The target is a DUF2442 domain-containing protein, or possibly one domain of it: MIRPADVEARDGYRIWLRYSDGTMGEIDLSHLAGRGVFKAWNKRAFFETVHVSEVGAIAWGEDLELCPDALYMQLTGKSVEEVMPGARTLIADA

The starting binder is a nanobody: QVQLQESGGGLEQPGGSLRLSCATSGVDIGANAVGWYRQAPGKQRELVATFPGGDIIEYADFVEGRFTISRDNAKNTVYLQMNGLRPEDTAVYYCHARVGLYGFFASYKYWGQGTQVTVSS

Residues are numbered sequentially along each chain, without an antibody numbering scheme. All structures and binding effects described here are computed, and none has been measured.

The site on the target has two parts. Its helices supply a largely hydrophobic surface that includes L32, V37, F38, A70 and L71. Alongside runs the stretch from E62 to C67, mostly strand, with acidic side chains at E62, D63 and E65.

The nanobody meets this site mainly with its CDR3 loop. Binder L101, Y102, F104, F105 and Y108 make the packing contacts, while the backbones of F105, S107 and K109 hydrogen-bond to target C67, E65 and D63, respectively, much as neighboring strands pair in a sheet. Binder R98 and K109 form salt bridges with target E65, and framework residue W111 hydrogen-bonds to target D63. Each design below is made from, and compared with, the parent sequence, meaning the best one so far. All changes are in the binder.

With F105M+Y110D, predicted binding is much weaker. In the parent, F105 lies against target L32, L66, A70 and L71, whereas Y110 only grazes V37. The new design has no reliable bound position, so its contacts cannot be read. Methionine may fill the ring's space poorly, and aspartate brings negative charge toward an acidic site. Either could be responsible.

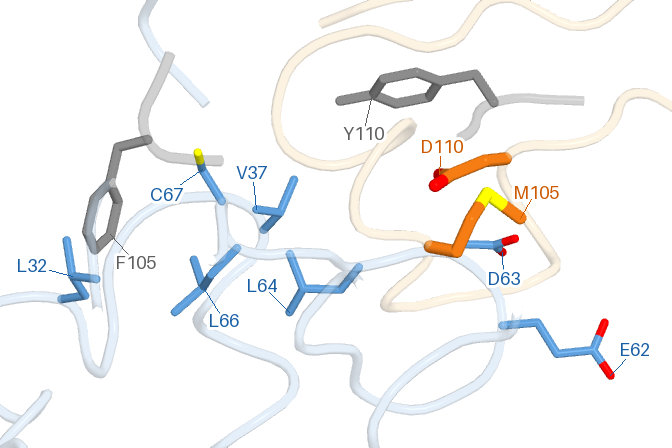
F105M+Y110D is overlaid on the parent's pose near target L32, V37 and L66, with old side chains in gray, new ones in orange and target residues in blue. Only one of the repeated predictions is pictured each time, with dashes for its possible hydrogen bonds; the discussion ignores those that don't recur across predictions.

Y102G+K109N sharply decreases predicted affinity. Glycine removes the ring that rested on target F38, and asparagine removes the positive charge that paired with target E65. The model no longer places the nanobody with confidence, and the effects of the two changes cannot be separated.

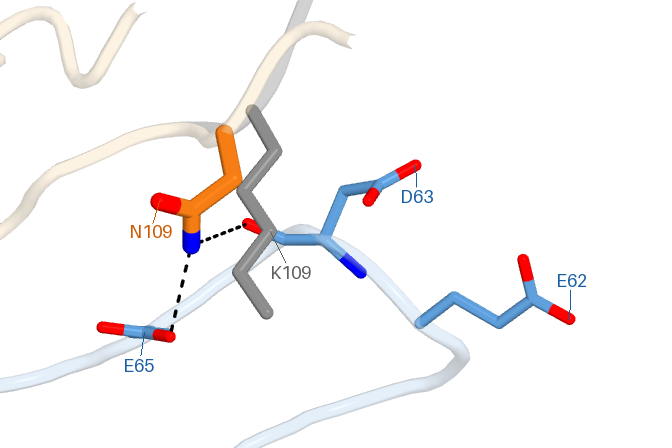
K109N is shown beside target E62, D63 and E65.

For Y102A+F105G+A106F, predicted binding is again far weaker. The aromatic side chains facing target F38 and the L32/L71 patch are both cut away, and a new ring appears where A106 only brushed F38, E65 and L66. No dependable complex emerges, which suggests that the added ring cannot make up for those removed.

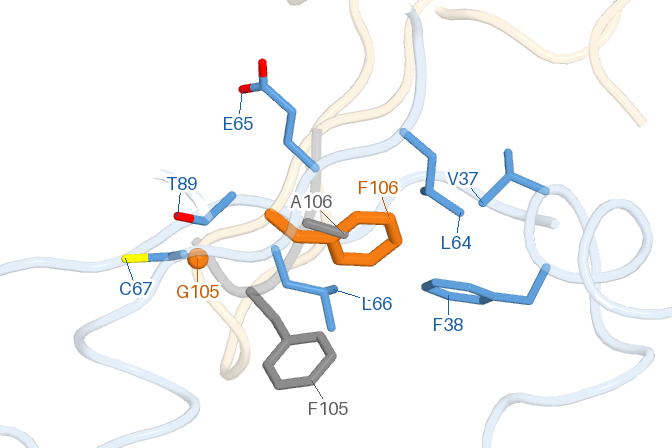
F105G and A106F appear with target F38, E65, L66 and C67.

Predicted affinity falls steeply with Y102N+S107E+Y110M. Asparagine offers target F38 a small polar group in place of a ring. Glutamate puts a negative charge on the residue whose backbone pairs with target E65, inviting repulsion, and methionine replaces the tyrosine near V37. These are only candidate causes, since the binding pose is uncertain.

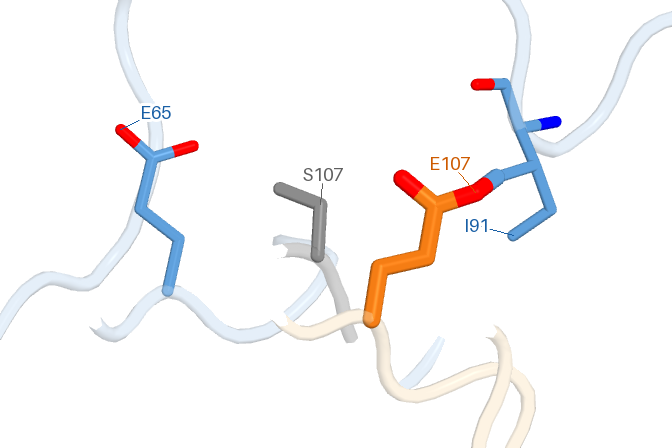
S107E is drawn with target E65 and I91.

F104L+F105M+Y108R makes predicted binding much weaker. The parent has F104 against target C67, A70 and M73, F105 in its hydrophobic patch, and Y108 against V37, D63 and L64. This design gives up all three rings and fails to dock convincingly, leaving it unclear which of them matters.

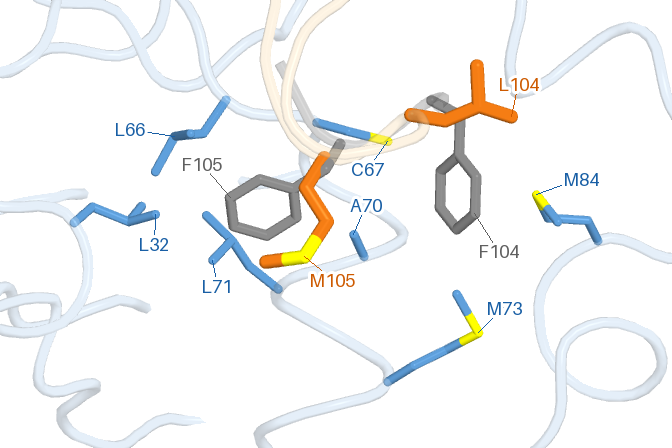
F104L and F105M are seen among target L32, L66, C67, A70, L71 and M73.

Under G103L+K109V, predicted affinity decreases greatly. G103 has no lasting contact with the target, but glycine can adopt backbone angles that leucine cannot, so the loop's shape may suffer. Valine, meanwhile, cannot reproduce the salt bridge from K109 to target E65. There is no trustworthy pose to decide between these explanations.

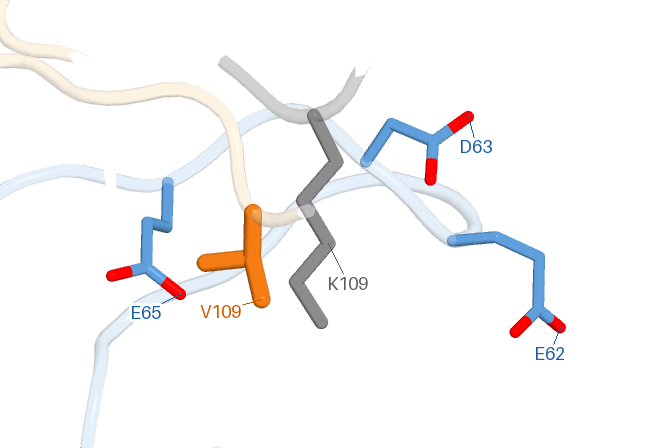
K109V is shown next to target E62, D63 and E65.

S107P alone leaves predicted binding far weaker, and the model finds no settled complex. S107 holds target E65 through its backbone. Proline has no amide hydrogen to donate and restricts the chain's angles, so the likely cause is disruption of the pairing with the target's strand.

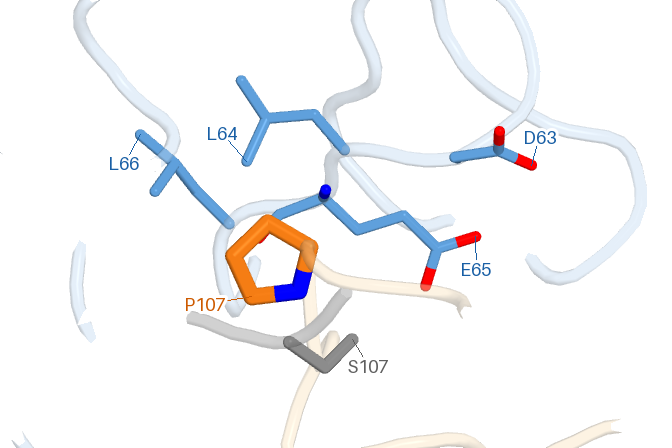
S107P is superimposed on the parent's pose along target D63, L64, E65 and L66.

With R98S+F104W+A106D, predicted affinity drops a long way. Serine cannot keep the R98 salt bridge to target E65, and aspartate adds an acid close to that same glutamate. Tryptophan also enlarges the ring beside target C67 and A70. Unfavorable charge and crowding are both plausible, but the design's placement is too uncertain to tell.

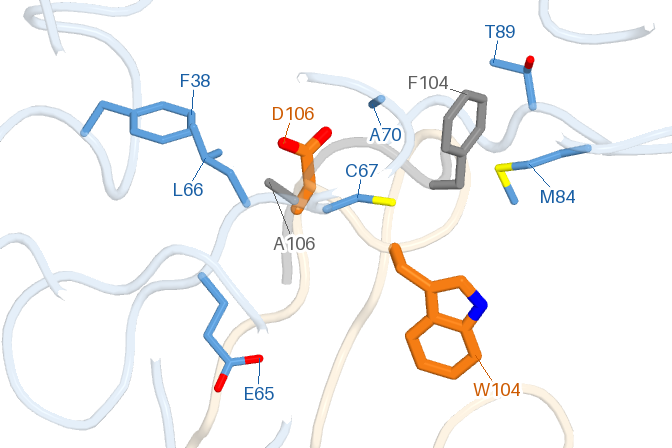
F104W and A106D are overlaid on the parent's pose near target F38, E65, C67 and A70.

Y108V leaves predicted binding about the same. The tyrosine packs against target V37, D63 and L64, and valine retains only V37. A small hydrophobic side chain therefore seems sufficient here, and the ring's longer reach appears to add little. With no gain, the parent sequence keeps Y108.

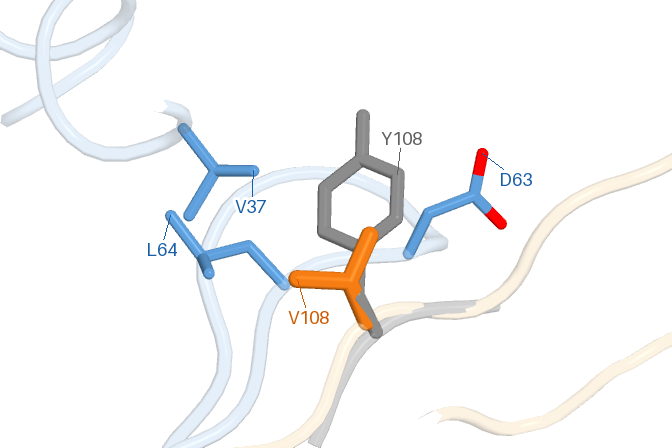
Y108V is pictured with target V37, D63 and L64.

Predicted affinity is essentially unchanged by S107K. Lysine keeps the backbone hydrogen bond to target E65, which fits the idea that this position works through its main chain. The added positive charge forms no salt bridge of its own, and the one between binder K109 and target E65 disappears. The parent sequence stays as it is.

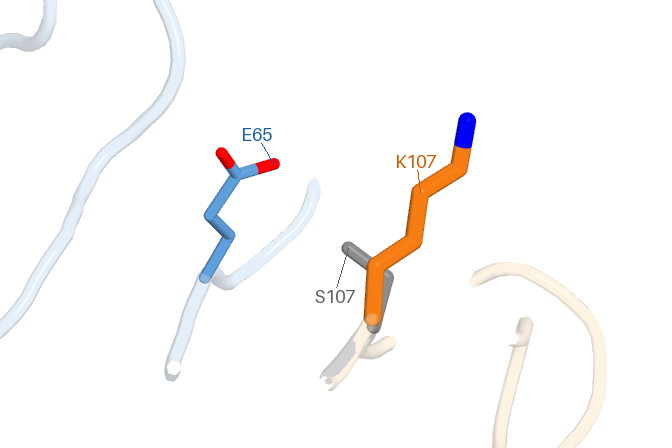
S107K is shown alongside target E65.

F105L+S107T+K109N gives weaker predicted binding. All three positions make backbone hydrogen bonds to the target in the parent. The new residues could in principle do so too, but leucine offers less surface to the patch around target L66 and L71, threonine adds a branch beside the strand, and asparagine has no charge for E65. The resulting pose is unreliable, so no one change can be blamed.

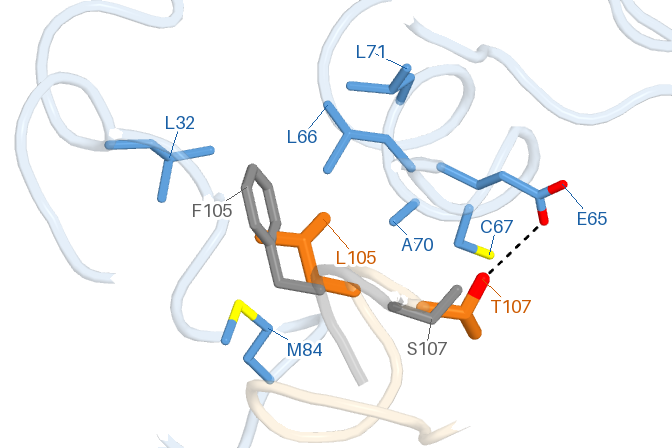
F105L and S107T appear with target L32, E65, L66, C67, A70 and L71.

Y110N decreases predicted affinity substantially, and the nanobody loses its well-defined position on the target. The contacts do not explain this, because Y110 makes only a glancing approach to target V37. One possibility is that the tyrosine supports the shape of CDR3 from within the nanobody.

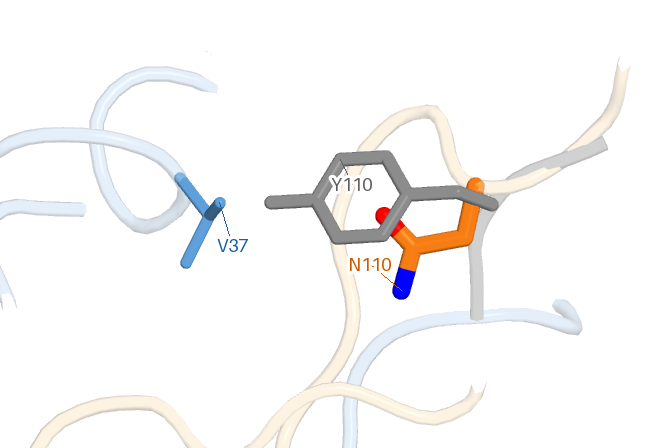
Y110N is laid over the parent's pose near target V37.

On its own, F105L makes predicted binding much weaker, with no convincing bound arrangement. Leucine is hydrophobic too, so greasiness alone does not appear to satisfy target L32, L66, A70 and L71. The broad, flat phenylalanine ring probably fits among them in a way that a shorter, branched side chain cannot.

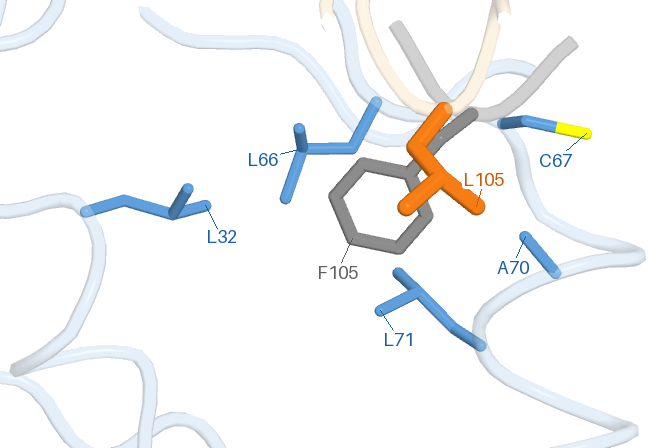
F105L is drawn amid target L32, L66, C67, A70 and L71.

F105K also brings a large decrease in predicted affinity. Lysine has length, but it would carry a charged tip into the nonpolar patch that the ring occupies, and the model cannot settle on a complex. Together with the leucine result, this points to F105 as an anchor.

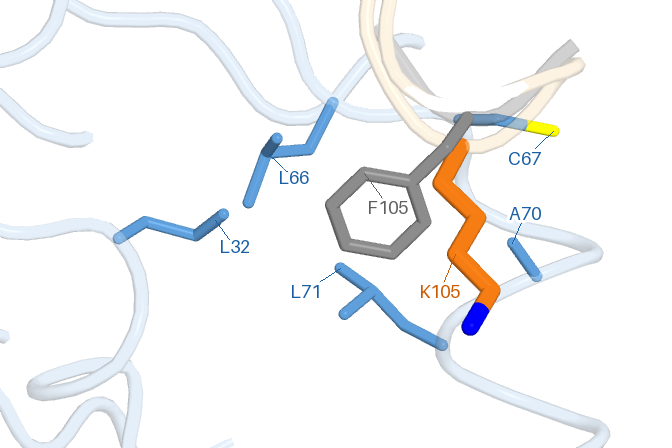
F105K is shown with target L32, L66, C67, A70 and L71.

With F104G, predicted binding is stronger. The phenylalanine packs against target C67, A70 and M73, while glycine keeps only a light touch on C67, so the contacts do not account for the gain. Perhaps glycine lets the loop turn more easily, or removing the ring relieves crowding next to binder F105. The earlier leucine and tryptophan at 104 came with other changes and cannot test this. F104G becomes part of the parent sequence.

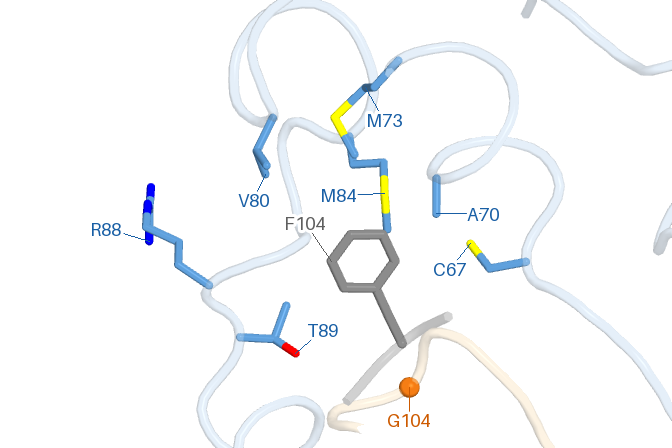
F104G is seen near target C67, A70, M73 and M84.

I29L+Y102L+K109H increases predicted affinity. Position 29, in CDR1, has no persistent target contact before or after. L102 takes over the tyrosine's packing against target F38, so that contact does not require a ring. H109 preserves the backbone hydrogen bond and packing with target D63, and replaces the salt bridge to E65 with a hydrogen bond and packing. Histidine's compact polar ring may suit this spot by both lying against the glutamate and bonding to it, although the credit cannot be divided among the changes. All three are carried into the parent sequence.

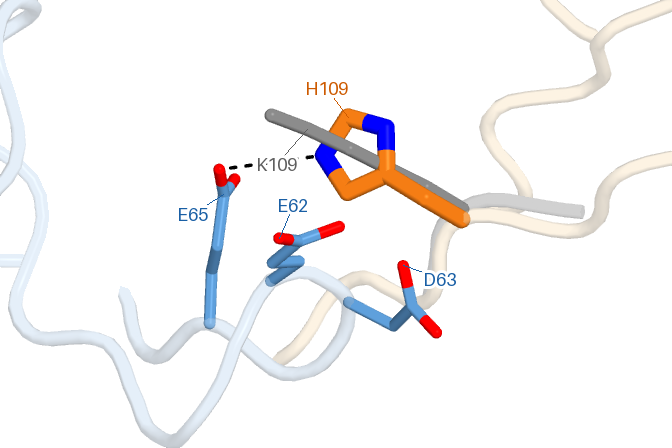
K109H is pictured beside target E62, D63 and E65.

For F105G+S107M, predicted binding is far weaker and the pose becomes doubtful. Glycine leaves nothing to fill the patch formed by target L32, L66, A70 and L71. Methionine at 107 should still be able to pair its backbone with target E65, as lysine does. Given the earlier single changes, loss of the F105 ring is the likelier cause.

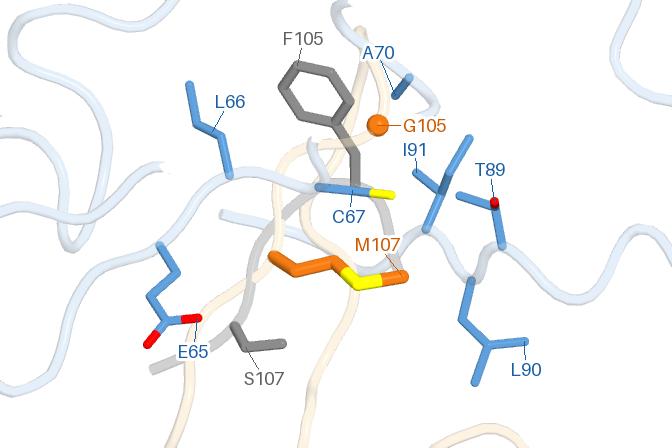
F105G and S107M are drawn with target E65, L66, C67 and A70.

Predicted affinity increases with R98K+G100Y. Lysine maintains the salt bridge that arginine makes with target E65, and Y100, like the glycine it replaces, has no consistent contact with the target. Elsewhere, a salt bridge between binder R45 and target E62 is lost. Nothing in these contacts explains the improvement, though a larger, less flexible residue at 100 might steady the loop. Both changes are kept.

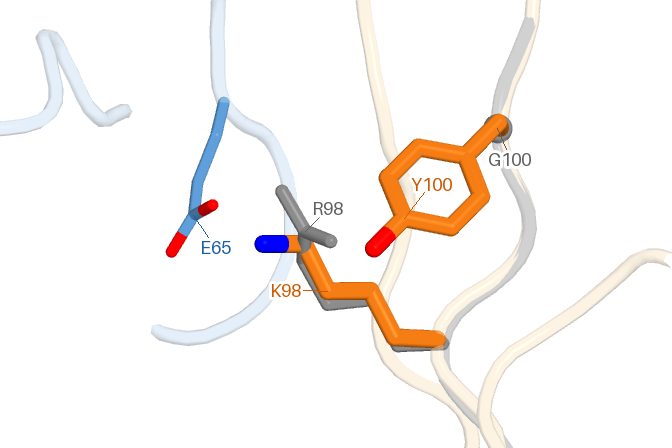
R98K and G100Y are shown with target E65.

This last design is the best overall. It carries I29L+R98K+G100Y+Y102L+F104G+K109H, has a confidently modelled interface, and is predicted to bind far more strongly than the starting nanobody.

Its sequence is: QVQLQESGGGLEQPGGSLRLSCATSGVDLGANAVGWYRQAPGKQRELVATFPGGDIIEYADFVEGRFTISRDNAKNTVYLQMNGLRPEDTAVYYCHAKVYLLGGFASYHYWGQGTQVTVSS

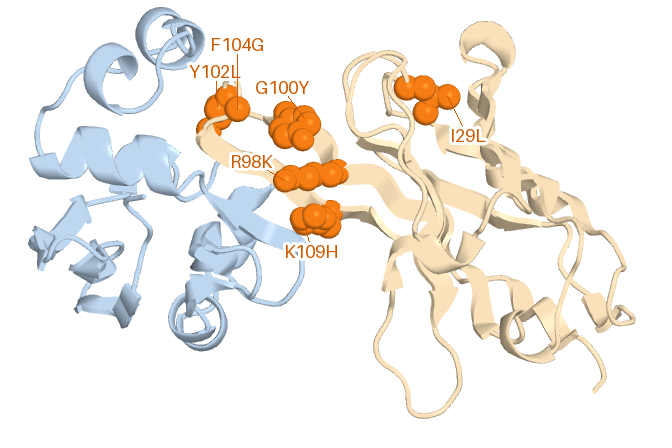
The whole final complex shows the target in pale blue and the binder in pale orange, with side chains that differ from the start as orange spheres.

For this target, the predictions favor a CDR3 that pairs its backbone with the exposed strand and sets a phenylalanine into the neighboring hydrophobic patch. Binder F105 does both, bonding to target C67 while packing against L32, L66, A70 and L71. Positions 107 and 109 continue the pairing with target E65 and D63, and W111 adds a hydrogen bond to D63. Position 107 accepts lysine as well as serine, although serine makes an additional hydrogen bond to E65 in the final model.

Around this core, the predictions favor modest hydrophobic side chains: L101 against target V37, L102 against L32 and F38, and tyrosine or valine at 108. Target E65 is well served by a positive residue at binder 98 and a hydrogen-bonding histidine at 109. Glycine is preferred to phenylalanine at 104, while L29 and Y100 belong to improved designs without having been tested separately.

The clearest things to avoid are replacing F105, placing proline at 107 and exchanging Y110 for asparagine, despite how little that tyrosine touches the target. Acidic residues at 106, 107 or 110, and very small or polar ones at 102, also accompany weaker predicted binding, but they appear only in combination with other changes, so the case against them is less certain.